# A nanobody against a protein D2-like target from Diorhabda

Let's begin with our starting design, a 126-residue nanobody, and how it sits on its target, a D2-like protein from Diorhabda. The structures and binding effects we discuss are computed predictions, not experimental results.

Target sequence: MFLKTLAFGCYKAIIFLSRHVSWSEKGLVPDILEKPPPNVLKVKYPRATVKDGAIIPARYTKLAPKVIWDVDKKGTHYSLVMTDIDAPSRQKPFLREWHHWLVVNIPDNHFEKGDTLTEYIGAGPPKGTGLHRFVFLLLKQPNSISFPSYRISKTHYKGRPKFQTQTFIKKHNMEIYAGTFFEAEYDEFVDEVHKQIRLAEYLDLTKSQTF

Starting nanobody: QVQLQESGGGLVQAGGSLRLSCAASGGSAFELILAWFRQAPGKAREFAAGIFVFFGIADYEDSVKGRFTISRDNAKNTMYLQMNSLKPEDTAVYYCAAMVFTESPSPGVPTMTLYWGKGTQVTVSS

Folding the sequences together gives this model.
């Protein structure tokens, strides 16, 4: 009994320290956060499980992943945000953060009951820009929040660049509860997704010809 | 506020070349989405060429592909359309357009605003 308790405590400390090294070694501390999220967020794609700093083929991220966490306190509402912090590249990230997914007012761990403000787009690192860091943050809300009725569809670019996660957290009095991240680079899946986004945006520009 | 001004239009014989410029003032304009549109007499305005900076790729309407080249120079806050091997059917008013970040009413979500130039006439004679 005593040895199992000590081994369990040591195991948790080793996991905690490993997360600190990964988030610092990959530069997310301090690039986007002052410290790693306090809890692990489980993110599962059909062909890959996200672990802090894992390299995942962009093509495996076509569809939204399953997102799993332990509820802090029953009756809590959560927000999930997924961002690319290296848009358009890590060397020159002038579109940081490009947000890929935003789901708000998730009651407890019932993700399907959340309100999607920004529809999911999979990892889309541009060709020749190297590895990008894709960050999932689960935010604990102080209460259910009335958000403006704007929505960003899965084919739309407008509104995604220069998302400011820390400003969003402060505005809504949220706190970072859990997180994880992966790295991905260009593959041919990216071309198809990018083309659809570009075509949709050019069409929107065409419709905005009123002088 | 951003303002866009086209220049470089005019009359040219078929087979000739023109270079259009679009200069921006009042702020940086060509860091997100930039495009050239054209409107021929009696026709709707149509997309001709565009750059989506995030993807680093230029797109062209099929009838101009290989003849037209869109480019930008951020230091000069200017974009260009090089038009080669011009045909009479290229006769149109050419408009530049840019999508620009503007002050956001909602913290954490910047606003993107579309700006248009006033247009420049290109006439290609037979």
């Amino acid at each position: 009994m005593f040895l199992k308790t000590l081994a369990f405590g040591c195991y948790k400390a080793i996991i905690f320290l490993s997360r600190h090294v990964s988030w610092s070694e990959k530069g997310l501390v301090p690039d986007i956060l002052e410290k790693p999220p306090p809890n692990v967020l489980k993110v599962k794609y059909p062909r890959a499980t996200v672990k802090d700093g894992a390299i995942i083929p962009a093509r495996y991220t076509k569809l939204a992943p399953k997102v799993i966490w332990d509820v802090d306190k029953k009756g809590t509402h959560y927000s999930l945000v997924m961002t690319d912090i290296d848009a358009p590249s890590r060397q020159k990230p002038f579109l940081r953060e490009w947000h890929h997914w935003l789901v708000v007012n998730i009651p407890d761990n019932h993700f399907e009951k959340g309100d999607t403000l920004t529809e999911y787009i999979g990892a889309g690192p541009p060709k020749g820009t190297g590895l990008h860091r894709f960050v999932f943050l689960l935010l604990k809300q102080p209460n259910s929040i009335s958000f403006p009725s704007y929505r960003i569809s899965k084919t739309h670019y407008k509104g995604r660049p220069k998302f400011q996660t820390q400003t969003f957290i402060k505005k809504h009095n949220m706190e970072i509860y859990a997180g994880t991240f992966f790295e991905a680079e260009y593959d041919e899946f990216v071309d198809e997704v990018h083309k659809q986004i570009r075509l949709a945006e050019y069409l929107d520009l065409t419709k905005s010809q009123t002088f | 506020q951003v303002q866009l001004q086209e220049s470089g239009g005019g009359l040219v014989q078929a087979g000739g070349s023109l270079r259009l410029s679009c200069a921006a003032s009042g702020g940086s304009a060509f860091e997100l989405i930039l495009a050239w549109f054209r409107q021929a007499p009696g026709k709707a305005r149509e997309f001709a060429a565009g750059i989506f900076v995030f993807f680093g790729i230029a797109d062209y309407e099929d009838s101009v592909k290989g003849r037209f080249t869109i480019s930008r120079d951020n230091a000069k806050n200017t974009m260009y359309l090089q038009m080669n091997s011009l045909k009479p059917e290229d006769t149109a008013v050419y408009y530049c357009a840019a999508m620009v970040f503007t002050e956001s009413p909602s913290p954490g979500v910047p606003t993107m605003t579309l700006y248009w130039g006033k247009g420049t006439q290109v006439t290609v004679s037979s």

Numbering runs sequentially along each chain, with no antibody scheme. The nanobody's framework residues F37, R45, F47 and W116 lie along the target helix spanning H194 to Q209. CDR2 meets the early part of that helix and nearby loops, while CDR3 follows the target loop from Y157 to Q164.

Every mutation is in the nanobody. We compare each variant with its parent, the best design up to that point.

## G108Y

We replace G108 in CDR3, which touches the target only through a hydrogen bond between its backbone and that of Q164. The predicted effect is large and positive, and this variant becomes the parent.

Tyrosine keeps that bond and packs against the target's F163, Q164, T167, F168 and K171. Its ring probably covers a partly hydrophobic surface that glycine leaves bare.

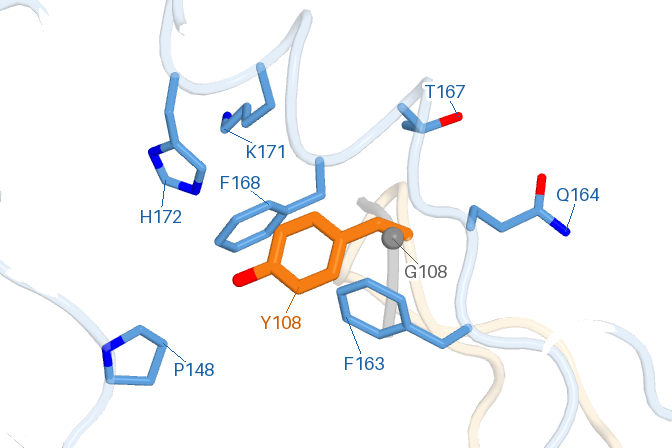
G108Y, with the old residue in gray, the new in orange and target residues, including F163, T167, F168 and K171, in blue. Only one of the repeated predictions is pictured each time, with dashes for its possible hydrogen bonds; the text follows the consensus of the predictions, so the two can differ.

## D59F

D59, in CDR2, lies against the target's R198 and Y202, making a salt bridge to the first and a hydrogen bond to the second. With phenylalanine here, the predicted effect is negative, so the parent stays.

F59 finds no lasting contact with the target. Losing the polar pairing likely explains the cost.

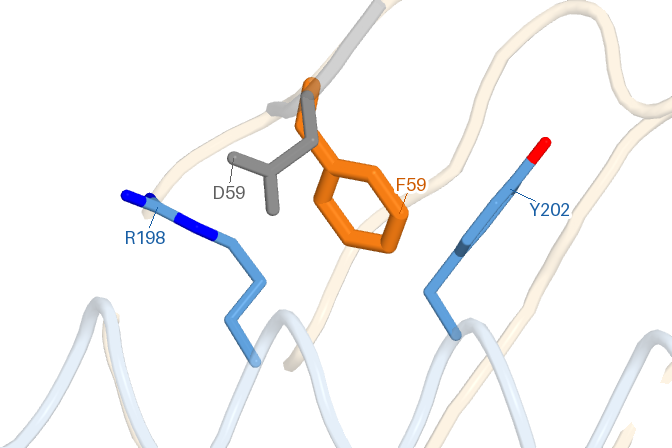
D59F beside target residues R198 and Y202.

## D59Y

Now the same aspartate, partner of R198 and Y202, becomes tyrosine. The predicted effect is negative, and we keep D59.

Tyrosine also fails to settle on the target, despite its hydroxyl. This spot seems to suit a short, negatively charged side chain better than a ring.

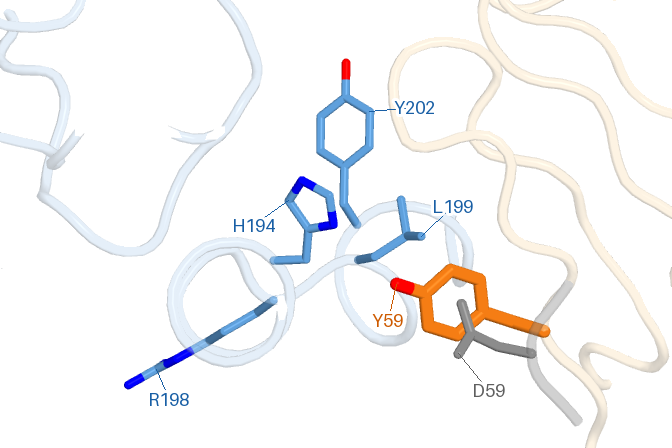
D59Y with target residues H194, R198, L199 and Y202.

## I57S and M99R

Here two mutations arrive together. I57 in CDR2 rests on the target's R198, and M99 in CDR3 only grazes L205. Their joint predicted effect is positive, and both pass into the new parent.

S57 hardly reaches R198. R99 lies against E201 and L205 and forms salt bridges with E201 and D204, although the target's positive K158 is close. The charge pairing is a plausible source of the gain, but neither mutation is tested alone.

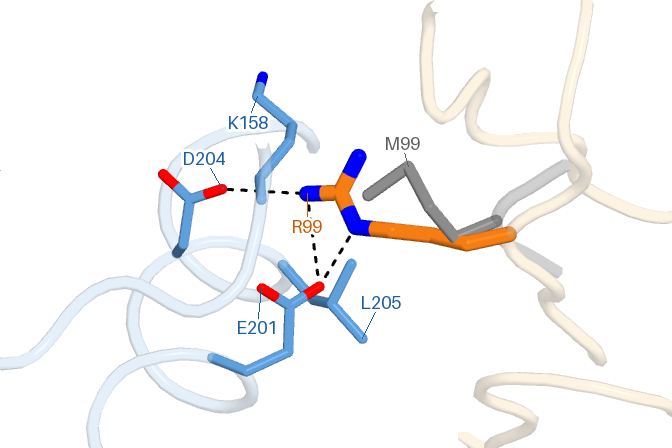
M99R among target residues K158, E201, D204 and L205.

## Y108G

What happens if we return Y108 to glycine, removing the ring that lies on the target's F163, T167, F168 and K171? We get a large negative predicted effect, so tyrosine stays.

Only the backbone bond to Q164 survives, which supports the idea that the ring's packing supplies the benefit.

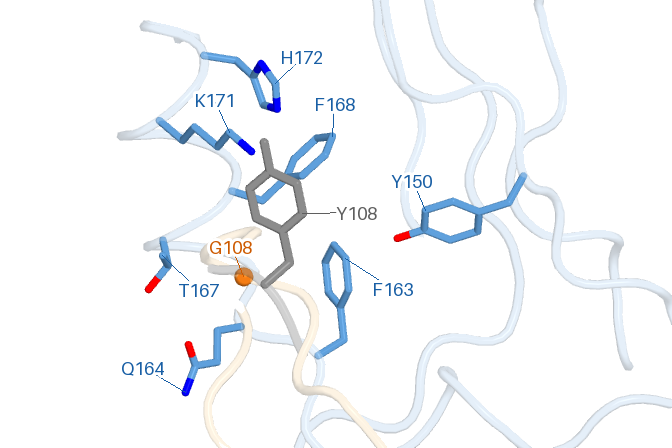
Y108G with target residues F163, Q164, T167, F168 and K171.

## M112S

M112 in CDR3 rests on the target's Y157, K158 and P161. Changing it to serine has a negative predicted effect, and the parent stands.

Serine just brushes K158, and the nanobody's R99 loses its contacts with D204 and L205. Methionine's long, nonpolar chain probably fills space that serine cannot.

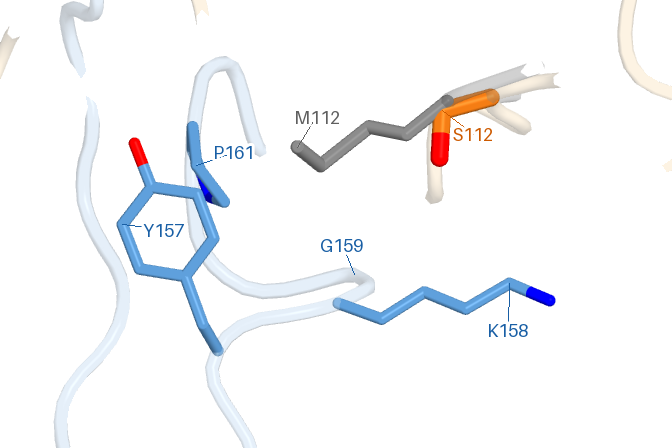
M112S beside target residues Y157, K158, G159 and P161.

## Y108A

Next, alanine replaces Y108, whose ring spans the target patch from F163 to K171. The predicted effect comes out negative, so we retain tyrosine.

Alanine preserves the backbone bond and touches F168. The penalty is smaller than with glycine, suggesting that even a methyl group recovers some useful packing.

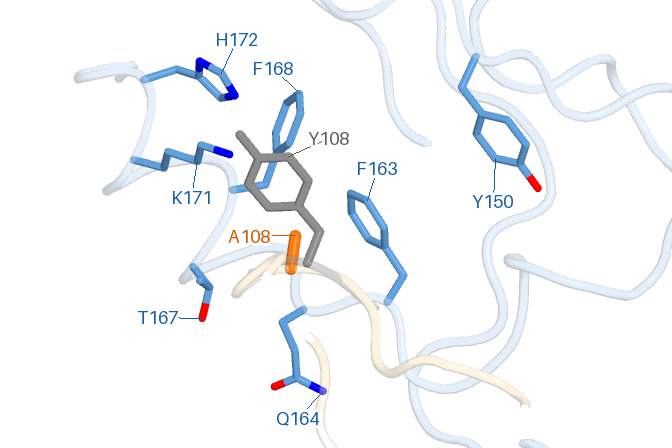
Y108A with target residues F163, Q164, T167, F168 and K171.

## F101H

F101 in CDR3 sits against the target's L95, P161 and K162. For histidine, the predicted effect is negative, leaving the parent in place.

H101 holds on to P161 and K162 but loses L95. A smaller, more polar ring is presumably a poorer partner for that leucine.

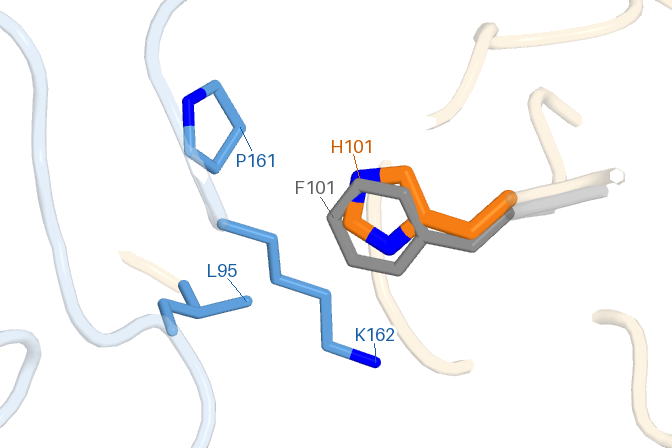
F101H near target residues L95, P161 and K162.

## F101K

Lysine now replaces that phenylalanine, the one touching L95, P161 and K162. The predicted effect is strongly negative, and F101 stays.

Only the contact with K162 remains. Lysine gives up hydrophobic packing and brings a positive charge near another, which may explain why it fares worse than histidine.

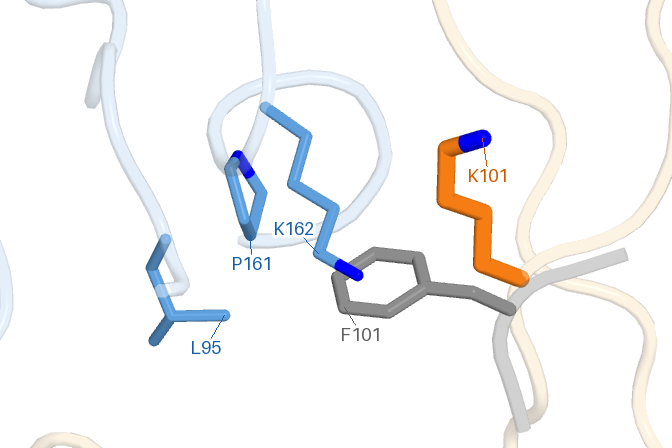
F101K near target residues L95, P161 and K162.

## R99K

R99 lies on the target's E201 and L205 and pairs with both E201 and D204. Swapping it for lysine gives a negative predicted effect, so arginine remains.

Lysine keeps E201 and L205 but misses D204, and the nanobody's I33, F52 and M112 each lose some packing. Charge alone seems insufficient; arginine's broader tip may fit this neighborhood better.

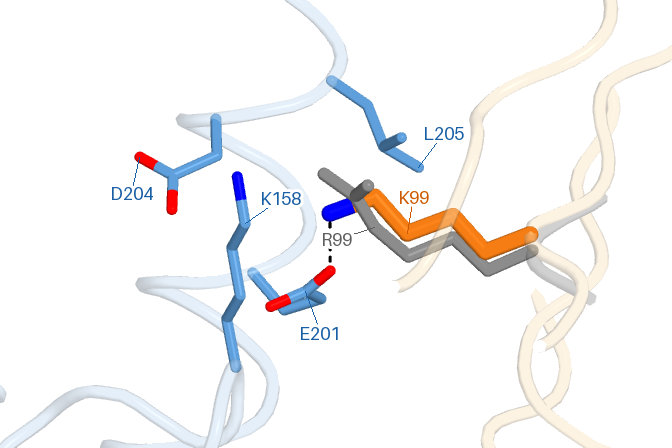
R99K among target residues K158, E201, D204 and L205.

## F52W

Back in CDR2, F52 touches the target's Y157, R198, E201 and Y202. With tryptophan, the predicted effect is positive, and we have a new parent.

W52 keeps those neighbors, reaches I197 and hydrogen bonds to Y202. The larger ring, with its hydrogen bond donor, likely fits the helix more fully. R99 loses D204 and L205 here, so that salt bridge appears dispensable.

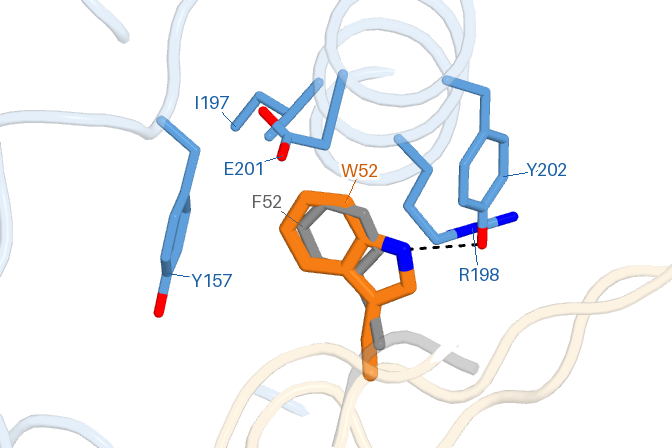
F52W with target residues Y157, I197, R198, E201 and Y202.

## L32Y and L114D

L32 in CDR1 only skims the target's L95 and Y157, while L114 in CDR3 rests on L205. Changing both produces a large negative predicted effect, and we keep neither.

Y32 makes only glancing contact. D114 touches L205 and hydrogen bonds to S208, but W52 loses its bond to Y202, and I33 and F55 leave the target's Y157. Placing a charge against leucine may be costly, though we cannot separate the two mutations.

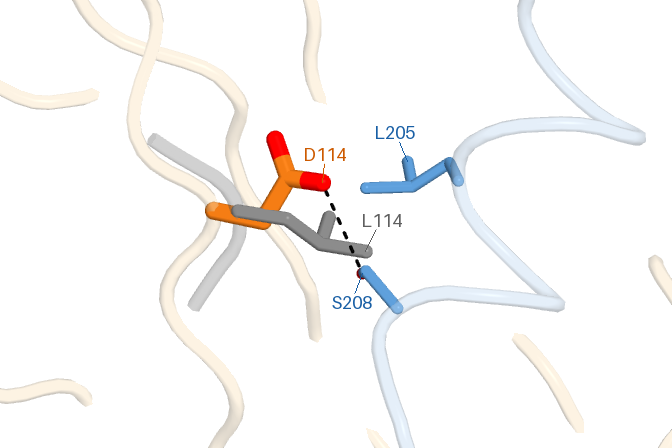
L114D beside target residues L205 and S208.

## P110A

P110 in CDR3 leans on the target's K162. With alanine, the predicted effect is essentially neutral, and we stay with the parent.

A110 only brushes the target loop, while the nanobody's Y108 gains a hydrogen bond to H172 and V109 reaches Y150. Gains and losses may roughly cancel.

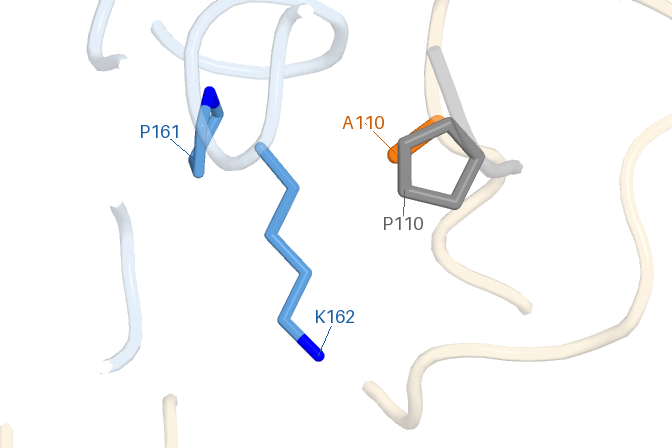
P110A near target residues P161 and K162.

## P107R

Another CDR3 proline, P107, lies on the target's T167 and K171. Arginine here has a negative predicted effect, so proline stays.

R107 scarcely touches Q164 and T167. The cost could come from lost packing, a more flexible loop, or positive charge near K171.

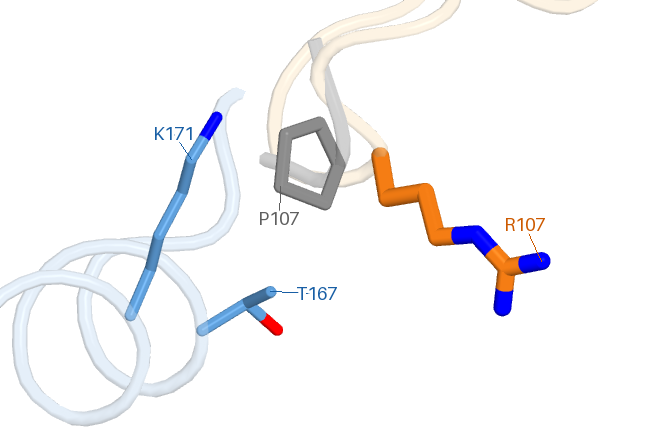
P107R near target residues T167 and K171.

## S28T and I33L

Both mutations are in CDR1, where S28 has no stable target contact and I33 touches Y157 and E201. Together their predicted effect is negative, and the parent is unchanged.

T28 remains off the interface. L33 keeps E201 but trades Y157 for Y202 and L205, while W52 loses I197 and its bond to Y202. Leucine may disturb the tryptophan, although threonine could also contribute.

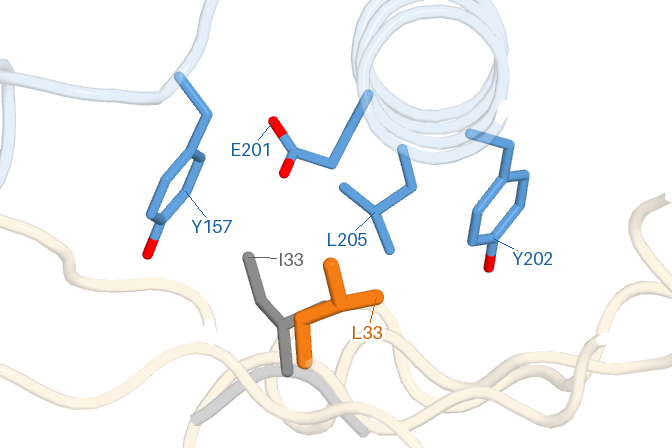
I33L with target residues Y157, E201, Y202 and L205.

## P107R and L114D

Now we replace both P107, which touches the target's T167 and K171, and L114, which touches L205. The predicted effect is large and negative, so neither is carried forward.

R107 again makes little contact, D114 again bonds to S208, and the nanobody's F55 loses I197 and R198. The penalty exceeds that of P107R alone, suggesting that aspartate adds a cost despite its hydrogen bond.

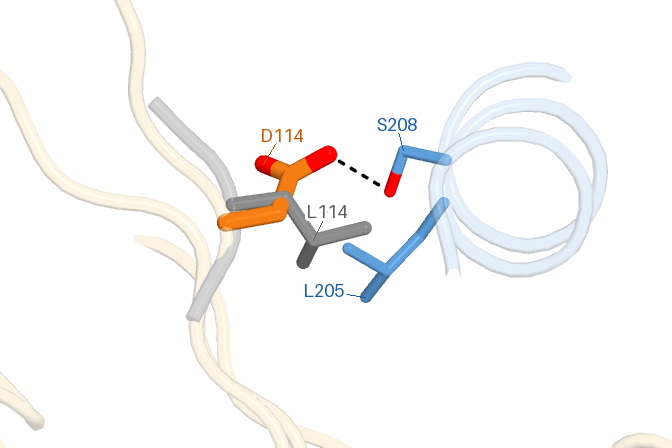
L114D with target residues L205 and S208.

## F101L and M112S

In this variant we change F101, lying on the target's L95, P161 and K162, along with M112, lying on Y157, K158 and P161. A strongly negative predicted effect leaves the parent in place.

Leucine retains only K162, and serine barely reaches K158. The pair fares worse than M112S alone, which hints that position 101 needs phenylalanine's shape as well as its hydrophobicity.

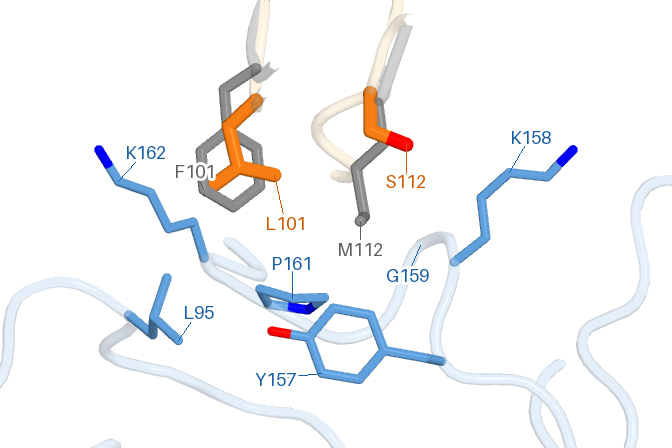
F101L and M112S with target residues L95, Y157, K158, P161 and K162.

## What this target wants from a binder

Our best design carries F52W, I57S, M99R and G108Y. Its predicted binding is far better than that of the starting design, and its interface is modelled with confidence.

Final nanobody: QVQLQESGGGLVQAGGSLRLSCAASGGSAFELILAWFRQAPGKAREFAAGIWVFFGSADYEDSVKGRFTISRDNAKNTMYLQMNSLKPEDTAVYYCAARVFTESPSPYVPTMTLYWGKGTQVTVSS

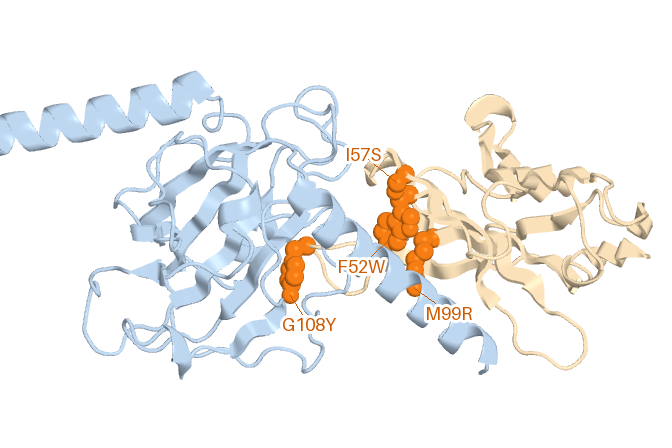
The final complex, with the target in pale blue, the nanobody in pale orange and side chains that differ from the start as orange spheres.

So what do the predictions favor? In CDR3, they favor tyrosine at 108, covering the target's F163, T167 and F168 while its backbone bonds to Q164. They prefer phenylalanine at 101 against L95 and P161, and methionine at 112 against Y157, K158 and P161. Proline is preferred to arginine at 107, whereas 110 tolerates alanine.

Along the target's H194 to Q209 helix, they favor tryptophan at 52, aspartate at 59 pairing with R198 and Y202, and arginine at 99 pairing with E201. Keeping I33 and L114 looks prudent, though both are changed only in pairs. The nanobody's F37, R45, F47, F54, F55 and W116 also support the modelled interface but go untested.

The predictions disfavor shrinking 108 or 112, putting a ring at 59, and placing lysine at 99 or 101. Added hydrogen bonds seem to help most when the packing around them survives.